# Fitting an antibody to a patch of mixed charge

The site on this DUF6455 domain-containing protein from Stappia albiluteola posed a problem of mixed chemistry. One helix presented a positively charged arginine, another carried negatively charged glutamates, and an adjoining loop offered small side chains and exposed backbone. An antibody Fv had to accommodate them all at once. Every structure and binding effect described here was computed, not measured.

Target sequence: MDRMSEKASLMGRMITTVGAIDHIPTSQSGDGQLRRAATRCMGCGKPGECAEWLEEHQAGADHAPGFCPNGALFDEWKTAG

Starting design: VH: QVQLLESGAELARPGASVKLSCKASGYIFILYYMQWVRQRPGQGLEWIGAIDLYSGRTRYSQKFKGKATLTADTSSSTASMQLSSLASEDSAVYYCARLQYRNDYWGQGTSVTVSS VL: DIQMTQSPSSLSASLGGKVTITCKANQDISNKLAWYQHKPGKGPRLLIYYASRLQSGISSRFSGSGSGRDYSFSISNLEPEDAATYYCLQLYKSPYTFGGGTKLEIK

Folding the sequences together gives this model.
């Protein structure tokens, strides 16, 4: 499995699991936020913990786990939009 | 709009296998798990298992290990469950479901009848 | 595996009344519990998620409470349409598990 594709998939699944998928801004600023979020995931040293957390939260969660570098961004999307 | 459309009713003989399908539409298939649930006549709901639609990884209730096999085809957005070595106690209505933080969706149910 | 003990298994109540159903888990499930209504010929319907949060489009006559291992679900001002079987489902750790169900009859 391509490491880039794996981390992109984990990010998309995290956005979905925390209920932020329908709150991603559709503007150019939203595109920039999403690119920065992907960069944070590429630098995240915890893809195994992420995958395990996602498996444990198949039905959803209010917030991303504490180790997720994008937790604050996802929370912001849910309140702004 | 999200829809989960299950395959039609099945009539099978003891010892046979059947494959039930659940076609998803209206959302990005690989971002979710698909859950499977059954209800035998006069009995409660039982969780069977789930499949990660991206990786194909599965989890099963202990009762259904060896009985149910979950698969998915991302190109057709279809999740499937094969039930093997059918017996009369496998007669039930089977549901697929996408259980996600308040975004809960269920198929209409597939009736499986196992008769001698 | 997490076991959910739901009680009572059945009950009968009068129109306009109130009923309460309980589920007890054999370990802390951190409010990761949903309540479903199930009627013959239809798929289950989500009423309450996260133990106490009312699903969109569901009457406020339905409510949920509890924490840790002990959870309750109530229906107030009972209507004829409330006749159904109700289930809790723990969503804390896979394998997910349903309670045994409560069949509610309206007399």
């Amino acid at each position: 499995m391509d490491r880039m594709s794996e981390k992109a998939s984990l990010m998309g699944r995290m956005i979905t699991t925390v209920g932020a998928i329908d709150h991603i801004p559709t503007s150019q600023s939203g595109d920039g936020q999403l690119r920065r979020a992907a960069t944070r995931c590429m630098g995240c040293g915890k893809p195994g913990e992420c995958a395990e957390w996602l498996e444990e939260h198949q039905a959803g969660a209010d917030h991303a786990p504490g180790f997720c570098p994008n937790g604050a961004l996802f929370d912001e999307w849910k309140t702004a939009g | 709009q999200v829809q989960l459309l299950e395959s039609g009713a099945e009539l099978a003989r003891p010892g046979a296998s059947v494959k039930l399908s659940c076609k998803a539409s209206g959302y990005i298939f690989i971002l979710y798990y698909m859950q499977w649930v059954r209800q035998r006549p006069g009995q409660g709901l039982e969780w069977i298992g789930a499949i990660d639609l991206y990786s194909g990884r599965t989890r099963y209730s202990q009762k259904f290990k060896g009985k149910a096999t979950l698969t998915a085809d991302t190109s057709s957005s279809t999740a499937s469950m094969q039930l093997s070595s059918l017996a009369s106690e496998d007669s039930a209505v089977y549901y697929c479901a996408r259980l996600q933080y308040r975004n809960d969706y269920w198929g209409q149910g597939t009736s499986v009848t196992v008769s001698s | 595996d997490i076991q959910m003990t739901q009680s009572p298994s059945s009950l009968s109540a009068s129109l306009g009344g109130k009923v309460t159903i309980t589920c007890k888990a054999n370990q802390d499930i951190s409010n990761k519990l949903a309540w479903y209504q199930h009627k013959p010929g239809k798929g289950p319907r989500l009423l309450i998620y996260y133990a106490s949060r009312l699903q969109s489009g569901i009457s406020s006559r339905f409510s949920g409470s509890g924490s840790g291992r002990d959870y309750s679900f109530s229906i107030s001002n009972l209507e004829p349409e409330d006749a159904a079987t109700y289930y809790c489902l723990q969503l804390y750790k896979s394998p997910y598990t349903f309670g045994g169900g409560t069949k509610l009859e309206i007399k």

Numbering runs sequentially along each chain. Binder residues are marked VH or VL, and unmarked residues belong to the target.

In the starting model, VH Asp52 formed a salt bridge with Arg13, while VH Arg57 and VH Arg59 paired with Glu55. VH Tyr33 spanned these helices, hydrogen bonding to Arg13 and resting against Glu55 and Gln58. VH Gln35, VH Tyr101 and the VL domain met the target loop from Gln58 to Asp62.

## The helix around Arg13

Following VH Tyr54→Arg, VH Arg59→Ser and VL Lys32→Arg, the first mutant was predicted to bind about as tightly as the starting design, which was kept. VH Arg54 lost the tyrosine's contact with Met1 but hydrogen bonded to Ser9. VH Ser59 exchanged the Glu55 salt bridge for a hydrogen bond to Gln58, and VL Arg32 stayed peripheral. The gains and losses may have cancelled.

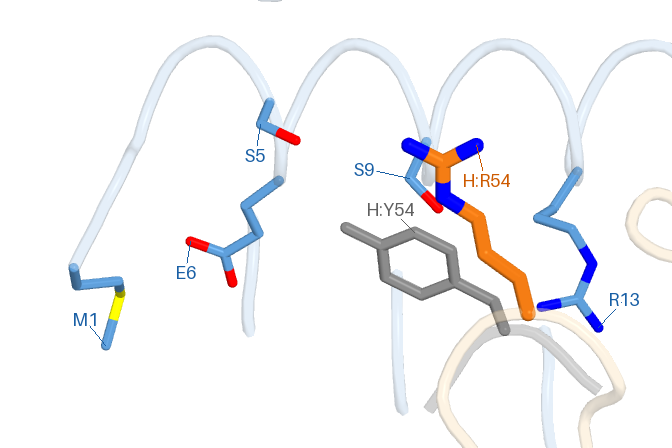
VH Tyr54→Arg near Met1, Ser9 and Arg13, with the old side chain gray, the new one orange and target residues blue. Dashes in these pictures mark polar contacts in a single prediction; the description keeps to bonds found in a majority of the models.

Where VH Leu31→Gln was made, predicted affinity slipped. The leucine had lain against Gly12 and Arg13, and the mutant could not be placed reliably on the target. A polar amide is probably a poorer partner for a glycine surface and the hydrocarbon stem of an arginine.

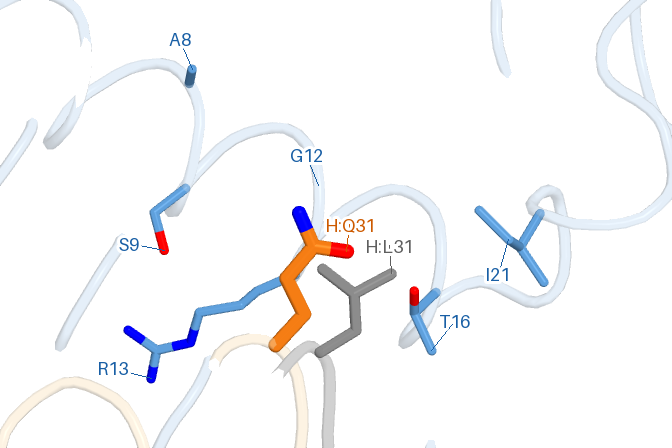
VH Leu31→Gln beside Gly12, Arg13 and Thr16.

## Around Gln58 and Ala59

VH Tyr33→Phe, VH Leu99→Arg and VL Tyr50→Phe left the modelled hold looser, with no dependable bound structure. VH Phe33 lacked the hydroxyl for bonding to Arg13, VH Arg99 brought bulk and charge near Gln58 and Ala59, and VL Phe50 removed a hydroxyl beside Asp62. Any of these could have contributed.

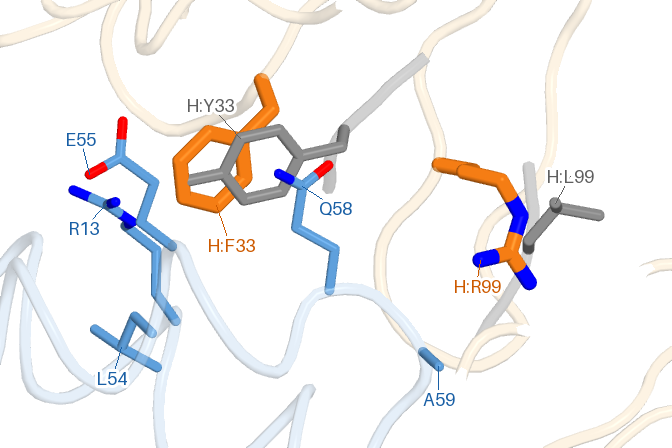
VH Tyr33→Phe and VH Leu99→Arg with Arg13, Glu55, Gln58 and Ala59.

The predicted outcome of VL Tyr96→Asp was a loss of binding. The tyrosine had leaned on Gln58, and a short, charged aspartate probably could not cover the same surface, although the mutant's placement was uncertain.

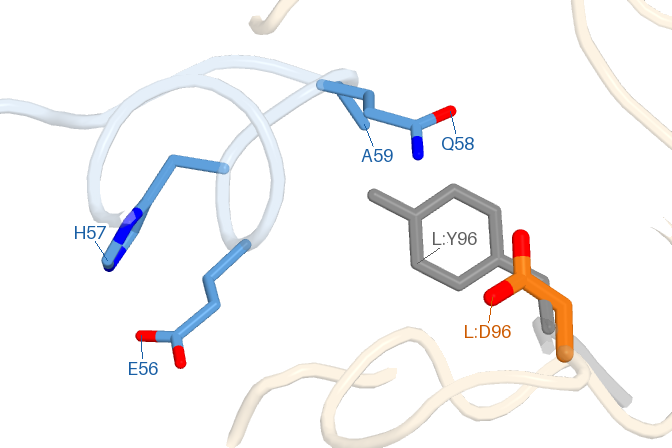
VL Tyr96→Asp near Gln58 and Ala59, overlaid on the earlier design's pose.

With VH Gln100→Leu and VL Ser94→Leu, the binder far outperformed the starting design in predicted binding. VH Leu100 gave up a hydrogen bond to the Thr16 backbone and settled against Ala59, while VL Leu94 only grazed Glu55 and Gln58. Elsewhere, VH Tyr54 gained contact with Arg13 and VL Tyr96 eased off Gln58. Leucine is cheaper to bury than glutamine and may suit the alanine's methyl group, but neither substitution was tested alone. Both were carried forward.

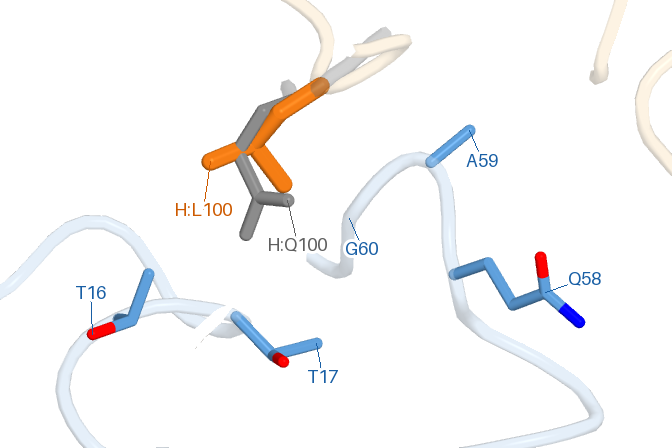
VH Gln100→Leu among Thr16, Thr17 and Ala59.

## Aromatic rings across the interface

Following VH Tyr33→Leu and VH Tyr54→Asn, the binder was expected to bind much less tightly than the best design so far. No trustworthy arrangement emerged. VH Tyr33 had hydrogen bonded to Arg13 and the Glu55 backbone while touching Leu54 and Gln58, and VH Tyr54 had covered Met1, Ser9 and Arg13. The smaller replacements presumably could not span those surfaces.

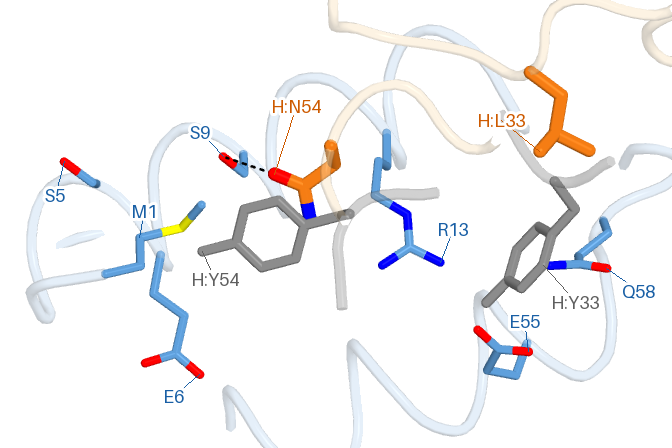
VH Tyr54→Asn and VH Tyr33→Leu with Ser9, Arg13, Glu55 and Gln58.

Where VH Tyr54→Ala and VH Tyr101→Leu were made, computed affinity fell. VH Ala54 hardly reached the target. VH Leu101 kept the backbone hydrogen bond to Ala59 and the contact with Gly60, but no longer packed against Ala59. Lost ring surface at either position could explain the decline.

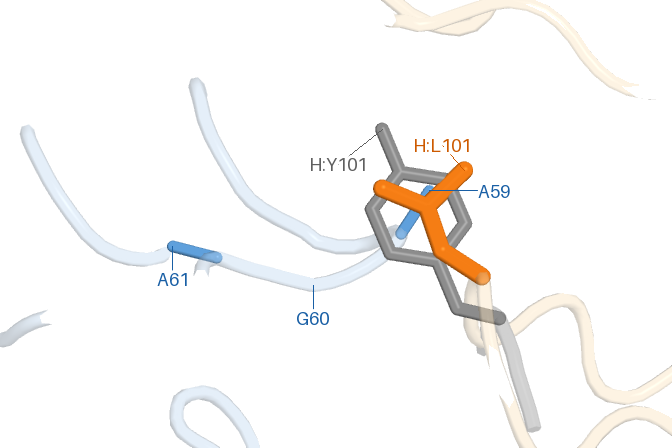
VH Tyr101→Leu beside Ala59, Gly60 and Ala61.

VH Ile30→Thr, VL Leu91→Val and VL Tyr96→Trp left the predicted hold tighter, and all three joined the best design so far. VL Trp96 lay against Gln58 and Ala59, which the tyrosine had by then only brushed. VH Thr30 remained at the fringe of Arg13, and VL Val91 preserved the contact with Ala59. The broader ring is a plausible explanation, though its effect was not isolated.

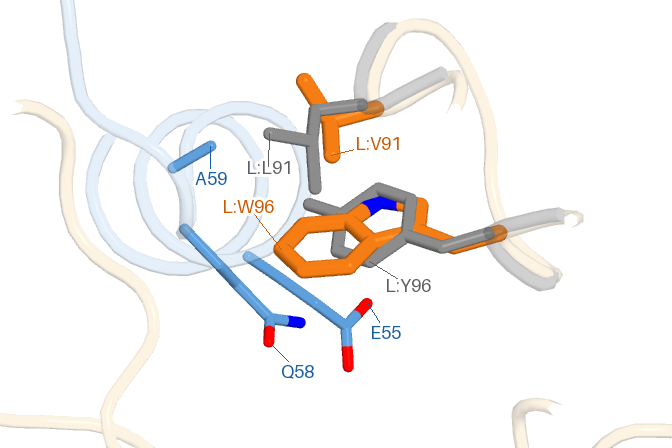
VL Tyr96→Trp and VL Leu91→Val near Glu55, Gln58 and Ala59.

The computed outcome of VH Tyr101→His and VL Val91→Tyr was weaker binding. VH His101 retained the tyrosine's contacts and added a hydrogen bond to the Ala59 backbone, and VL Tyr91 still touched Ala59. The contacts did not account for the loss.

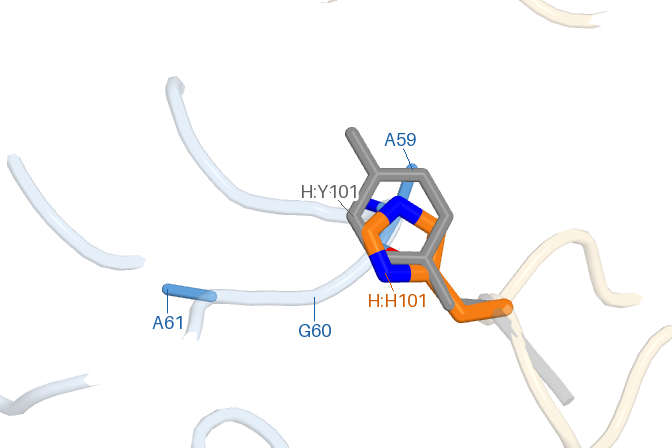
VH Tyr101→His alongside Ala59, Gly60 and Ala61.

## The Gly12 and Glu55 flanks

Given VH Leu31→Met and VH Leu99→Tyr, the binder fell far short of the best design so far in predicted binding. VH Met31 kept the leucine's contacts and bonded to Arg13 through its backbone, while VH Tyr99 reached Ala59. Their neighbours shifted, however. VH Tyr32 lost Thr16, VH Tyr33 moved its packing from Leu54 to Arg13, and VH Tyr54 swapped Ser9 for Glu6. The new side chains may have pushed the wider interface out of register.

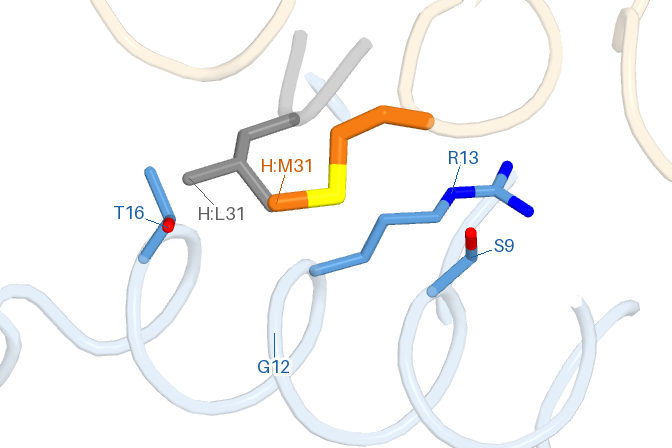
VH Leu31→Met beside Gly12, Arg13 and Thr16.

Following VH Ala50→Glu, VH Arg59→Glu and VL Leu94→Tyr, binding was predicted to be much weaker, and the complex could not be modelled with confidence. VH Arg59 had formed a salt bridge with Glu55, against which VL Leu94 now also rested. New carboxylates near Glu55 and Gln58 probably brought repulsion, and the tyrosine may have added crowding.

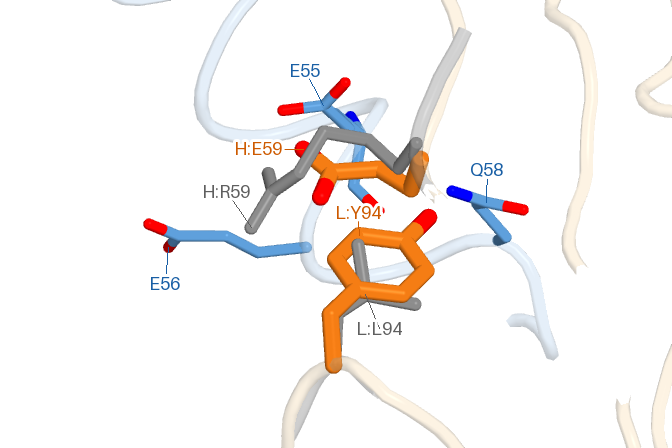
VL Leu94→Tyr and VH Arg59→Glu near Glu55, Glu56 and Gln58, overlaid on the earlier design's pose.

## The third VL loop and its VH partners

Where VL Tyr92→Gly was made, predicted affinity was essentially preserved. Neither residue kept in contact with the target, which probably explains why removing a whole ring mattered so little. The substitution was not retained.

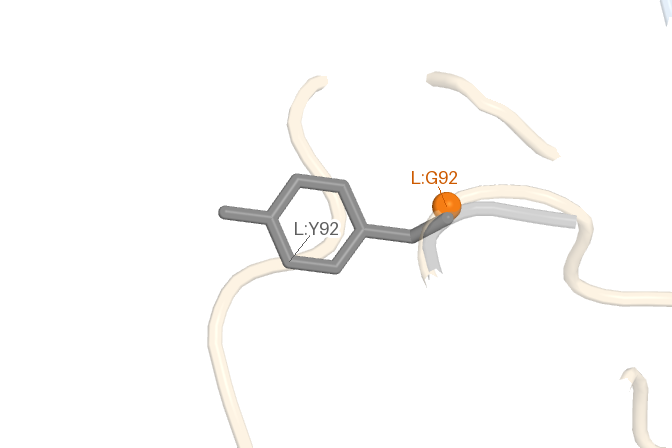
VL Tyr92→Gly, with no target residue near enough to show.

VH Leu31→Trp and VL Val91→Ile left the modelled grip looser than that of the best design so far. VH Trp31 kept Gly12 and reached Thr16 and Ile21, but gave up Arg13. VL Ile91 still met Ala59, and VH Tyr54 picked up Ser5 and Glu6. The added contacts brought no net benefit, perhaps because covering Arg13 mattered more.

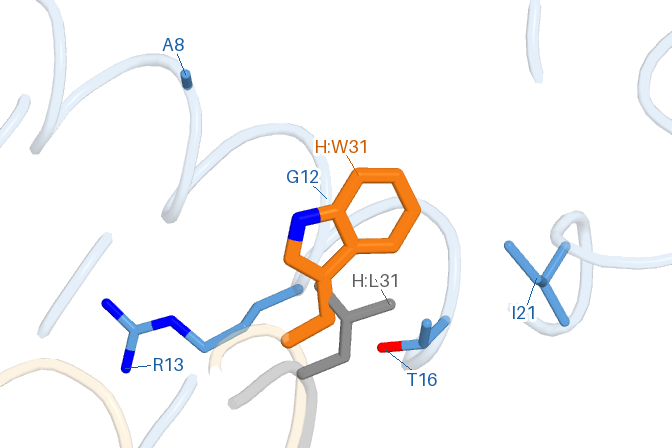
VH Leu31→Trp among Gly12, Arg13, Thr16 and Ile21.

The outcome of VH Tyr54→Asn, VH Tyr101→Ile and VL Val91→Gly was a large predicted loss of binding, with no reliable docked structure. The original side chains had covered Ser9 on the helix and Ala59 and Gly60 on the loop. Shrinking them together probably weakened support at both ends of the site.

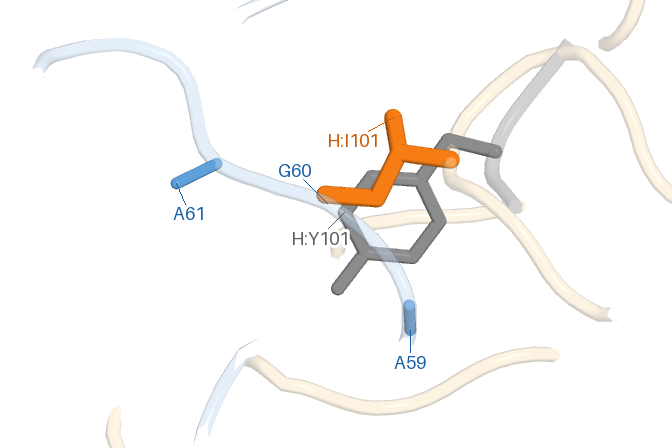
VH Tyr101→Ile next to Ala59, Gly60 and Ala61.

## The second VH loop and its charges

With VH Leu53→Thr alone, the binder outperformed the best design so far in computed binding and took its place. Neither residue made lasting contact with the target, so the contacts offered no explanation. Threonine might influence the shape of the loop carrying VH Asp52 and VH Tyr54.

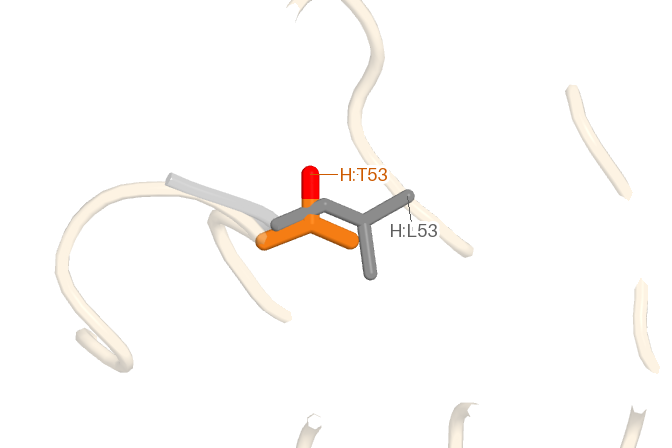
VH Leu53→Thr, with no target residue close enough to appear.

Following VH Tyr32→Asp, VH Asp52→Asn and VL Leu94→Thr, the mutant was predicted to bind less tightly. Neutral VH Asn52 lost the Arg13 salt bridge, VH Asp32 lost the ring's contact with Thr16, and VL Thr94 no longer reached Glu55. VH Arg57 also switched from Glu55 to Glu52. New hydrogen bonds to Arg13 from the backbones of VH Thr30 and VH Asp32 apparently did not compensate.

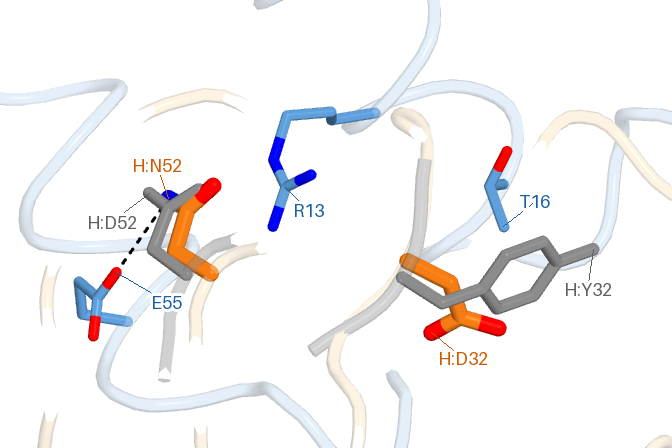
VH Tyr32→Asp and VH Asp52→Asn with Arg13, Thr16 and Glu55.

Where VH Arg57→Asp and VH Arg59→His were made, predicted affinity dropped sharply. Both arginines had formed salt bridges with Glu55. VH His59 still hydrogen bonded to it, but VH Asp57 fell out of contact and VL Leu94 lost its packing there. Since the first mutant had tolerated VH Ser59 with VH Arg57 intact, Glu55 may need at least one positive partner.

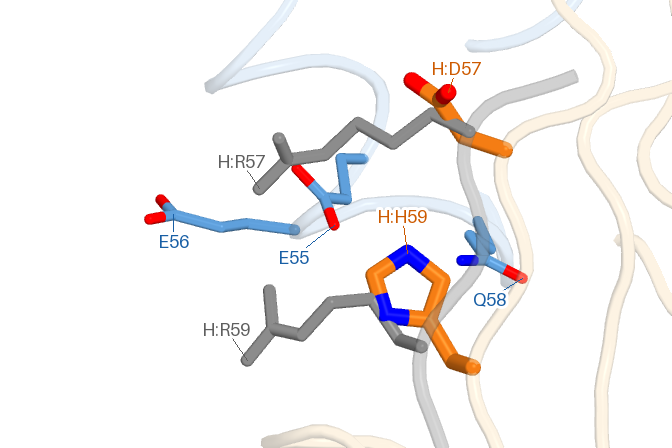
VH Arg59→His and VH Arg57→Asp near Glu55, Glu56 and Gln58.

## The whole interface

The best design overall carried VH Ile30→Thr, VH Leu53→Thr, VH Gln100→Leu, VL Leu91→Val, VL Ser94→Leu and VL Tyr96→Trp. It was predicted to bind far better than the starting design, and its interface was modelled with confidence.

Final design: VH: QVQLLESGAELARPGASVKLSCKASGYIFTLYYMQWVRQRPGQGLEWIGAIDTYSGRTRYSQKFKGKATLTADTSSSTASMQLSSLASEDSAVYYCARLLYRNDYWGQGTSVTVSS VL: DIQMTQSPSSLSASLGGKVTITCKANQDISNKLAWYQHKPGKGPRLLIYYASRLQSGISSRFSGSGSGRDYSFSISNLEPEDAATYYCLQVYKLPWTFGGGTKLEIK

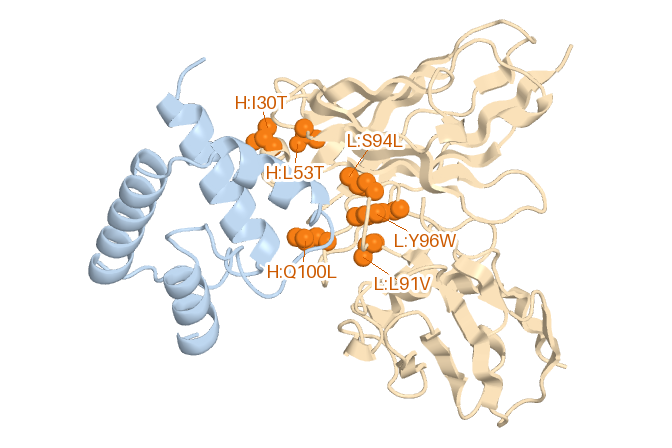
The final complex, with the target pale blue, the binder pale orange and side chains that differ from the start as orange spheres.

On the helices, the predictions favored complementary charges: an acid at VH 52 for Arg13, and arginine at VH 57 and VH 59 for Glu55, with the latter apparently more dispensable. They also favored tyrosine at VH 33 to link the helices, leucine at VH 31 over Gly12 and Arg13, and leucine at VL 94 beside Glu55.

Along the loop from Gln58 to Gly60, they favored well-fitted nonpolar and aromatic surface, supplied by VH Leu100, VH Tyr101, VL Val91 and VL Trp96. Away from direct contact, threonine was preferred to leucine at VH 53. Most of these preferences came from combined substitutions, so they are firmer as a pattern than position by position.

The predictions argued against acidic side chains facing Glu55 or Gln58, against trimming the rings that cover the loop, and against extra bulk at VH 31 or VH 99. Above all, they favored keeping the charges paired and the loop snugly covered over simply adding hydrogen bonds.